Q: What chemical problem does this site on the CBM-cenC domain-containing protein from the PVC group pose?

A: It mixes tryptophans and other aromatic rings with acidic and basic side chains, largely on loops. A binder has to cover the rings while accommodating the charges between them. All structures and binding outcomes here come from computation, not measurement.

Q: These are the sequences.

Target: MRIRLHWVMGVLMACMLPAAQAELLNASFEESSDEEDWFSDQAKHWGRWGNWINRETGWTPTHSGDCLIGYHHWRIEEKTTSGIYQDVEGTPAGSECTFSVYVYKDPGTNCEYVELRLEPKGGGNAIASQFYKMSDLPKGKWKLISVTGRNEAEGLRVLIIVKPHQEGKREGAIKFDDASLECSQ

Starting minibinder: LFPPDWTDTGKVDVIAEHMRKEVFEMLETAMEAAEALGLSEEEQKEIKEAVEDFDAEVREAIKALREAVQ

Backbone model:
Amino acid sequence: MRIRLHWVMGVLMACMLPAAQAELLNASFEESSDEEDWFSDQAKHWGRWGNWINRETGWTPTHSGDCLIGYHHWRIEEKTTSGIYQDVEGTPAGSECTFSVYVYKDPGTNCEYVELRLEPKGGGNAIASQFYKMSDLPKGKWKLISVTGRNEAEGLRVLIIVKPHQEGKREGAIKFDDASLECSQ
Amino acid sequence: LFPPDWTDTGKVDVIAEHMRKEVFEMLETAMEAAEALGLSEEEQKEIKEAVEDFDAEVREAIKALREAVQ
């Protein structure tokens, strides 16, 4: 009686099919866009909107490397969100993807929320969202936060979004470092 | 001065943001003055670089303070 080696190989291959490792470019924010600016720098490969959400160094210990993304809530006068995003190639159609990032909250920060979001590549309606109120975030410590969703198409947009305090004085800052994306079918 | 439930590292975070605000306000004031005086783009770049050098010194001071409280 022979053991079916191809069946064992098939089971091992099925058991060892890892989550598809979609490659976030510049996931630790260590690369600047082509024109570095100490006061308003943009992370290479990341789109950005809003105000005072910058690639920066030296003010807060990073989770890794030298640079992080900082959102300076005390400078925000507008009610609209700010954020960063990246369109990621190569996530398999129909895969379940988890987008994660470490977040660091200065004490006394009063933002309305942080949102992690998945959208179709190029934008569109949210596929998945995960919201974090200031009470969900430890002050002065890095915490991993995540959102999980399934996209029917190849590719995916990942977003980190901050909603400012809507009325009254805005205080504090929020920082992000070491993003990741893991997909599995 | 500080709520008693804040860690020493958290207090340094608040101090750092106050100092960073002052550096940003210094930059804004210097650049507004430079524009009002009609300084060239090269002269404005030199002023911005001087503020950036000061910013780096402030960050080193904050790093030292953060290390001292850990």

How does the binder mutation pair p.Glu52Phe + p.Arg59Asp fare?

A: It is predicted to bind worse than the start. Binder Glu52 originally rests against target Trp38, while binder Arg59 lies along Trp38 and the Thr57–Trp59 loop, hydrogen-bonding to the Thr57 backbone. A short aspartate probably cannot span that surface, but the variant has no reliable placement to check.

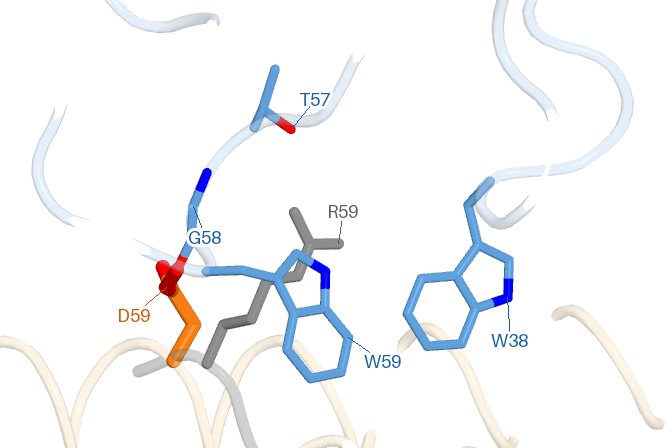
Position 59, mutated from Arg to Asp, near target Trp38, Thr57 and Trp59, with the old side chain gray, the new orange and target residues blue. Dashes in these pictures mark polar contacts in a single prediction; the text follows the consensus of the predictions, so the two can differ.

Q: And p.Glu52Phe + p.Ile62Leu?

A: Computed binding goes down, and the docking is uncertain. In the start, these second-helix residues touch target Trp38 and Trp59 respectively. The phenylalanine shared with the previous design is a suspect, though it is never tested alone.

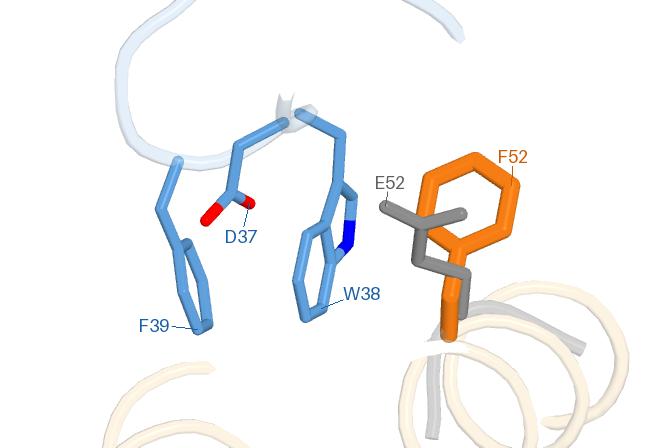
The p.Glu52Phe mutation beside target Asp37, Trp38 and Phe39.

Q: What about p.Lys21Ile + p.Glu28Ile?

A: The pair is predicted to be neutral. Isoleucine 21 leans on target Trp74 as the lysine did, suggesting that hydrocarbon contact is enough there. Position 28 loses a faint touch on target Arg75, which now pairs with binder Glu25. The start remains the working design.

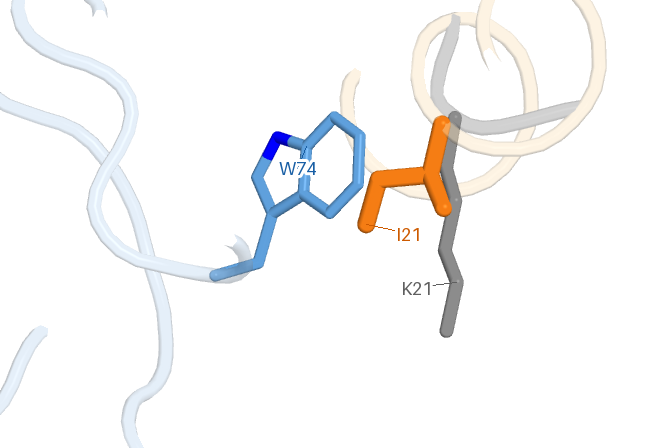
The p.Lys21Ile mutation beside target Trp74.

Q: What does p.Glu17Lys + p.Glu52Gln do?

A: It scores below the start, with no dependable bound arrangement. Binder Glu17, on the first helix, hydrogen-bonds to target His72 and Trp74 and forms a salt bridge with Lys175. Lysine cannot accept those bonds and reverses the charge, a plausible cost, although the change beside target Trp38 may contribute.

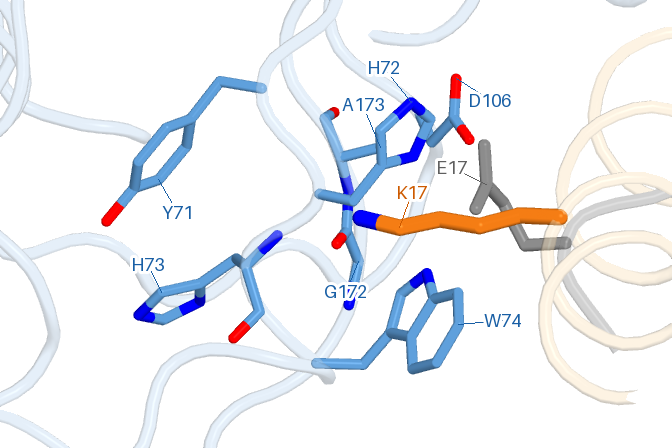
The p.Glu17Lys variant laid onto the earlier pose, near target His72, Trp74 and Asp106.

Q: How about p.Arg20His + p.Asp55Ser?

A: This is predicted to bind far better and becomes the working design. Binder Arg20 had a salt bridge to target Glu56 and a hydrogen bond to His72. The histidine instead hydrogen-bonds to Trp59 and nestles against it and Trp74. Binder Ser55 only grazes Trp59, removing a charge from beside the tryptophans. A compact polar ring and a neutral neighbor may suit this aromatic patch, but their shares cannot be separated.

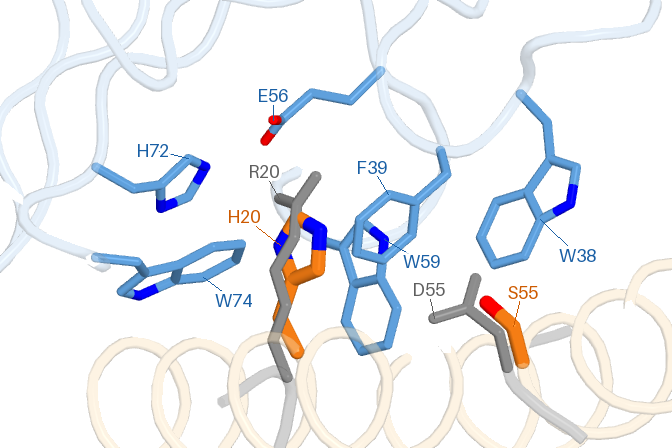
The p.Arg20His + p.Asp55Ser mutations among target Trp38, Glu56, Trp59, His72 and Trp74.

Q: From there, p.Glu17Arg + p.Glu52Leu?

A: These are predicted to be deleterious. Binder Arg17 gains a salt bridge to target Asp106 and a hydrogen bond to the Pro107 backbone, but gives up glutamate's bonds to His72 and Trp74. Binder Leu52 leaves Trp38, and His20 loses its bond to Trp59. The new salt bridge apparently does not repay these losses.

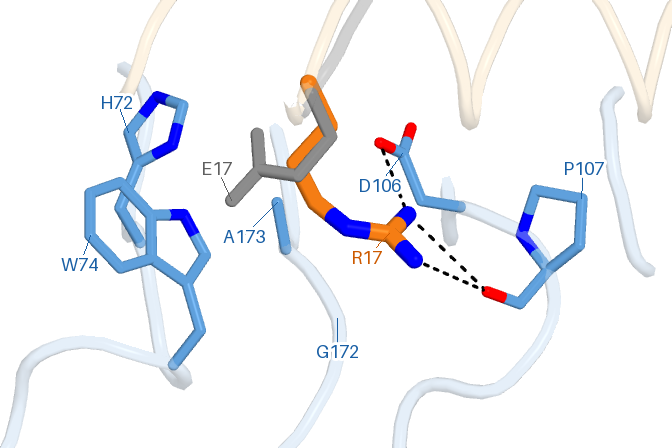
The p.Glu17Arg mutation near target His72, Trp74, Asp106 and Pro107.

Q: What happens with p.Leu27Pro + p.Arg66Ala?

A: Computed binding falls sharply, and no trustworthy complex emerges. Binder Leu27 covered target Phe39, while Arg66 bonded to the Trp59 backbone and touched Pro61. Proline probably disturbs the first helix, and alanine cannot replace arginine's reach.

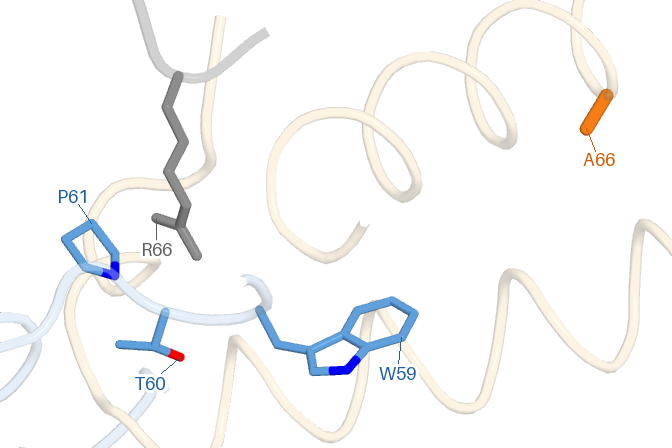
The p.Arg66Ala variant laid onto the earlier pose, by target Trp59, Thr60 and Pro61.

Q: And p.His20Gln + p.Val23Tyr?

A: It scores far below the working design. Binder Gln20 still touches target Trp59 and Trp74, but its hydrogen bond moves to Glu56. Tyr23 meets Trp59 as valine did. Binder Leu27 and Glu52 lose target Phe39 and Trp38, perhaps because the bulky tyrosine shifts the fit.

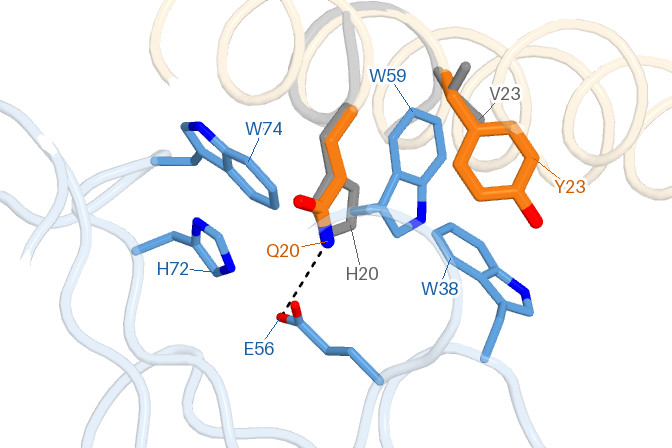
The p.His20Gln + p.Val23Tyr mutations near target Glu56, Trp59 and Trp74.

Q: What of p.His20Arg + p.Glu52Lys?

A: The design is predicted to bind much worse. Binder Arg20 recovers its links to target Glu56 and His72, and Lys52 keeps contact with Trp38. However, histidine's bond to Trp59 goes, as do binder Phe24's contact with Trp74 and Glu28's salt bridge to Arg75. This fits a preference for histidine, though Lys52 clouds the comparison.

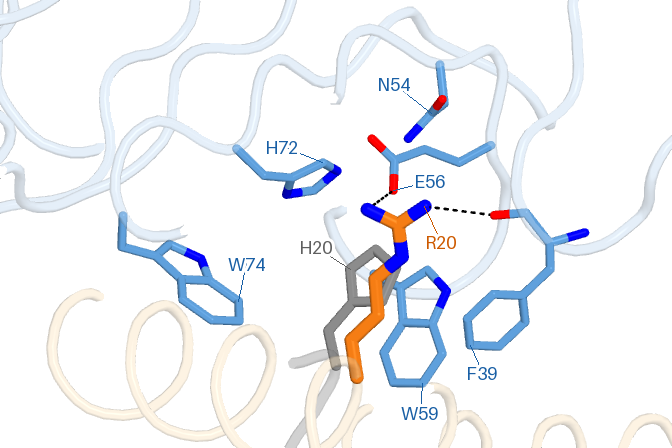
The p.His20Arg mutation near target Phe39, Glu56, Trp59 and His72.

Q: How does p.Gly10Asp + p.Glu22Gln compare?

A: It is predicted to be beneficial, and both mutations enter the working design. Binder Gly10 hardly reached target Pro107. Aspartate sits against it and takes over the Lys139 salt bridge from binder Asp5, while binder Trp6 also gains contact with Lys139. Position 22 has no stable target contact either way, so Asp10 is the likelier contributor, though it is not isolated.

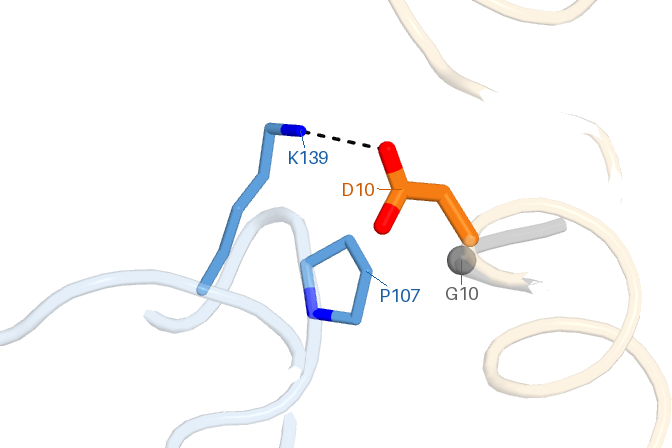
The p.Gly10Asp mutation beside target Pro107 and Lys139.

Q: And p.Trp6Tyr + p.Arg59Lys?

A: Computed binding is essentially unchanged, so neither is kept. Binder Tyr6 retains target Pro107 and bonds to the Gly108 backbone, but leaves Lys139. Binder Lys59 keeps Gly58 and Trp59 and bonds to the Thr57 backbone. Similar side chains seem able to do similar jobs here.

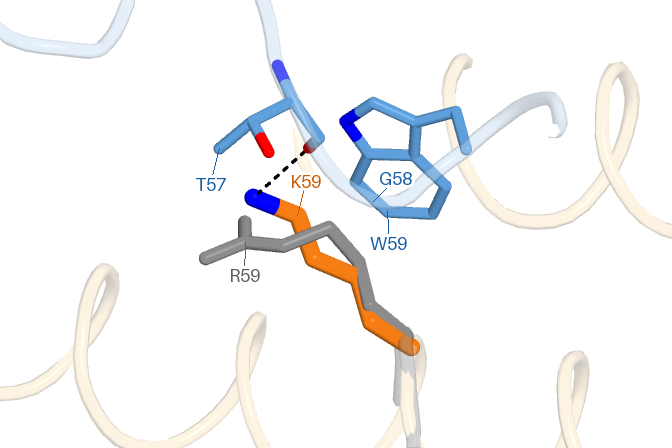
The p.Arg59Lys mutation along target Thr57, Gly58 and Trp59.

Q: What about p.Asp10Lys + p.Phe24Arg?

A: The pair is predicted to be strongly deleterious. Binder Lys10 faces target Lys139 with like charge where there was a salt bridge. Binder Phe24 sat among target Phe39, Trp52 and Trp74; arginine keeps only Trp52, though it pairs with Asp41. Repulsion and lost aromatic packing probably both matter.

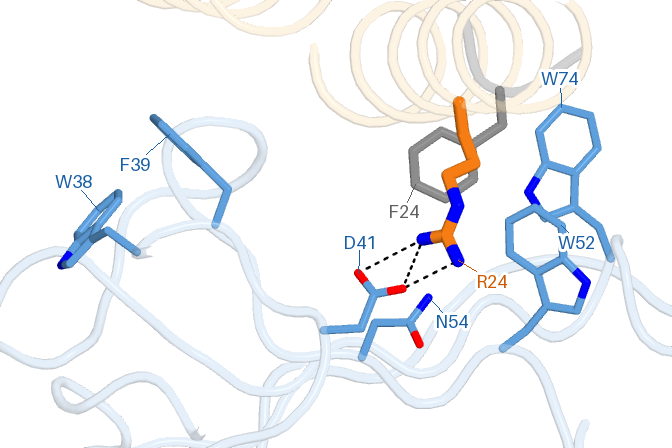
The p.Phe24Arg mutation among target Phe39, Asp41, Trp52 and Trp74.

Q: How does p.Glu17Gln + p.Lys48Thr do?

A: It scores below the working design. Binder Gln17 replaces a like-charge encounter with target Asp106 by a hydrogen bond, but loses the bonds to His72 and Trp74. Binder Thr48 touches Trp38 and forfeits lysine's salt bridge to Asp37. Either loss could outweigh the relief.

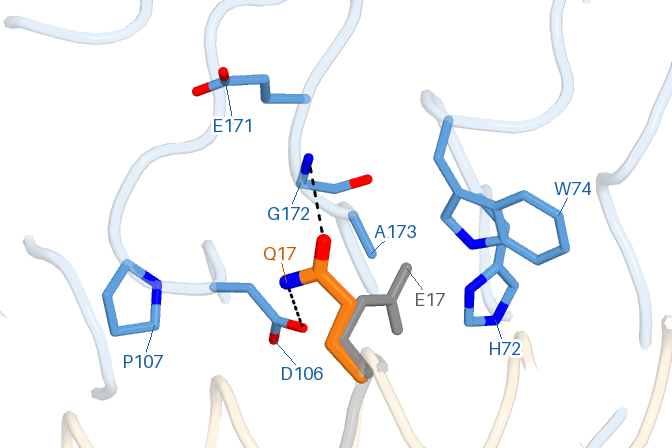
The p.Glu17Gln mutation near target His72, Trp74 and Asp106.

Q: And p.His20Phe + p.Ser55Ala?

A: Computed binding drops steeply. Binder His20 lies against target Trp59 and His72 in the working design, and phenylalanine extends this to Phe39, Trp52 and Glu56. Binder Ala55 sits closer to Trp38 and Trp59 than serine did. The added contacts do not explain the drop, though both mutations remove polar groups.

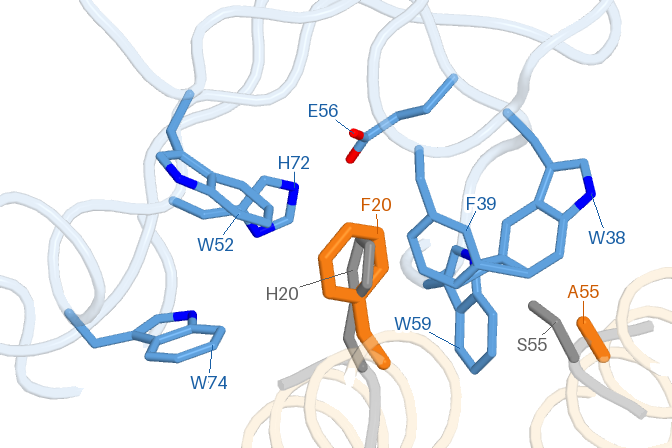
The p.His20Phe + p.Ser55Ala mutations among target Trp38, Phe39, Trp52, Trp59 and His72.

Q: What does p.Asp10Gln + p.Glu17Arg give?

A: It is predicted to bind far worse, and its placement is unresolved. The mutations remove the binder carboxylates that engaged target Lys139 and the His72/Trp74 pair, which plausibly weakens both anchors at once.

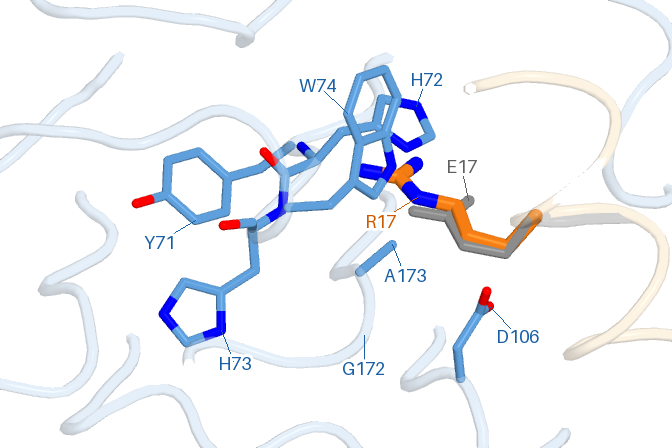
The p.Glu17Arg variant laid onto the earlier pose, near target His72, Trp74 and Asp106.

Q: What about p.Asp13Glu + p.His20Phe?

A: This scores far below the working design. Binder Asp13 hydrogen-bonded to target Tyr104 and lay against Pro107, whereas the longer glutamate merely brushes them. Binder Phe20 again adds contact with Phe39. Its presence in two large drops suggests that a bigger, nonpolar ring is a poor substitute for histidine.

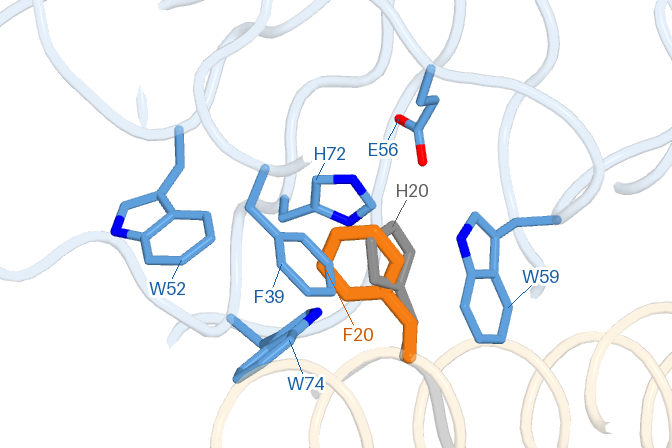
The p.His20Phe mutation near target Phe39, Trp59 and His72.

Q: And p.Ala16Thr + p.Lys21Arg?

A: They are predicted to be deleterious. Binder Thr16 makes fuller contact with target Trp59 than alanine did, and Arg21 stays on Trp74. Binder Glu17's packing shifts from Trp74 to Ala173, hinting at crowding, but the contacts offer no clear cause.

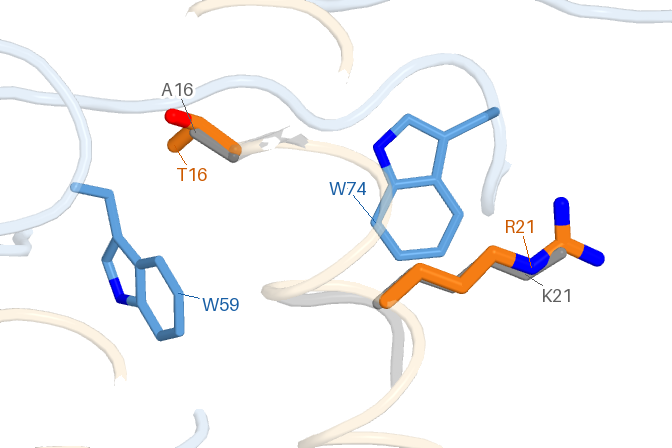
The p.Ala16Thr + p.Lys21Arg mutations beside target Trp59 and Trp74.

Q: How does p.Glu28Trp + p.Arg66Ser fare?

A: Computed binding goes down. Binder Trp28 rests against target Arg75, whose salt bridge passes from Glu28 to binder Glu25. Binder Ser66 loses the Trp59 backbone bond and scarcely reaches Pro61. Since a similar handover at Arg75 accompanied a neutral result earlier, losing Arg66 is the likelier cost.

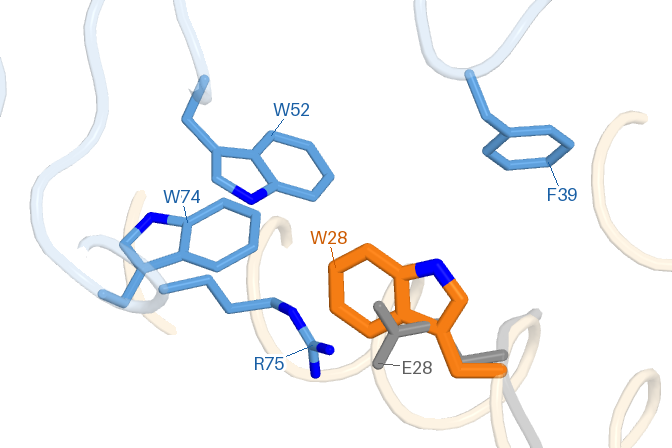
The p.Glu28Trp mutation near target Phe39, Trp74 and Arg75.

Q: Which design is best overall?

A: The one carrying p.Gly10Asp + p.Arg20His + p.Glu22Gln + p.Asp55Ser. It is predicted to bind far better than the start, with a confidently modelled interface.

Its sequence: LFPPDWTDTDKVDVIAEHMHKQVFEMLETAMEAAEALGLSEEEQKEIKEAVEDFSAEVREAIKALREAVQ

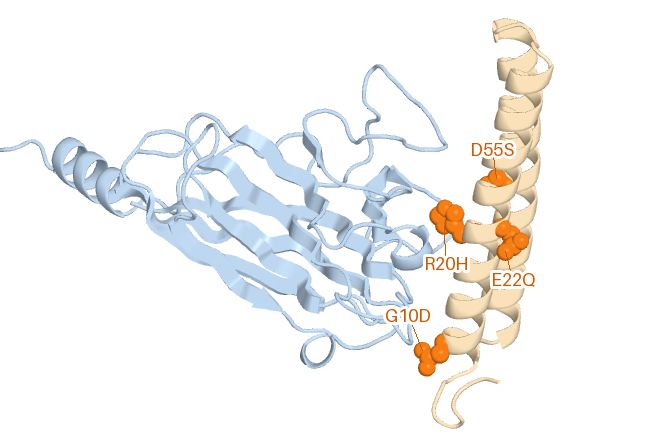
The whole final complex, target pale blue and binder pale orange, with side chains that differ from the start as orange spheres.

Q: What does this target want from a binder?

A: With the caution that mutations come in pairs, the predictions favor first-helix acids: Asp10 for target Lys139, Asp13 for Tyr104, and Glu17 for His72 and Trp74. They favor histidine at binder position 20 against target Trp59, together with Ser55, and hydrophobic Phe24 and Leu27 over target Phe39.

On the second helix, they favor Lys48 for target Asp37, Glu52 against Trp38, and long basic side chains at 59 and 66 along the Trp59 loop. Binder positions 6, 21 and 59 appear to tolerate some substitution. The predictions disfavor basic residues at 10 or 17, phenylalanine at 20, arginine at 24 and proline at 27, and extra contacts alone do not assure better computed binding.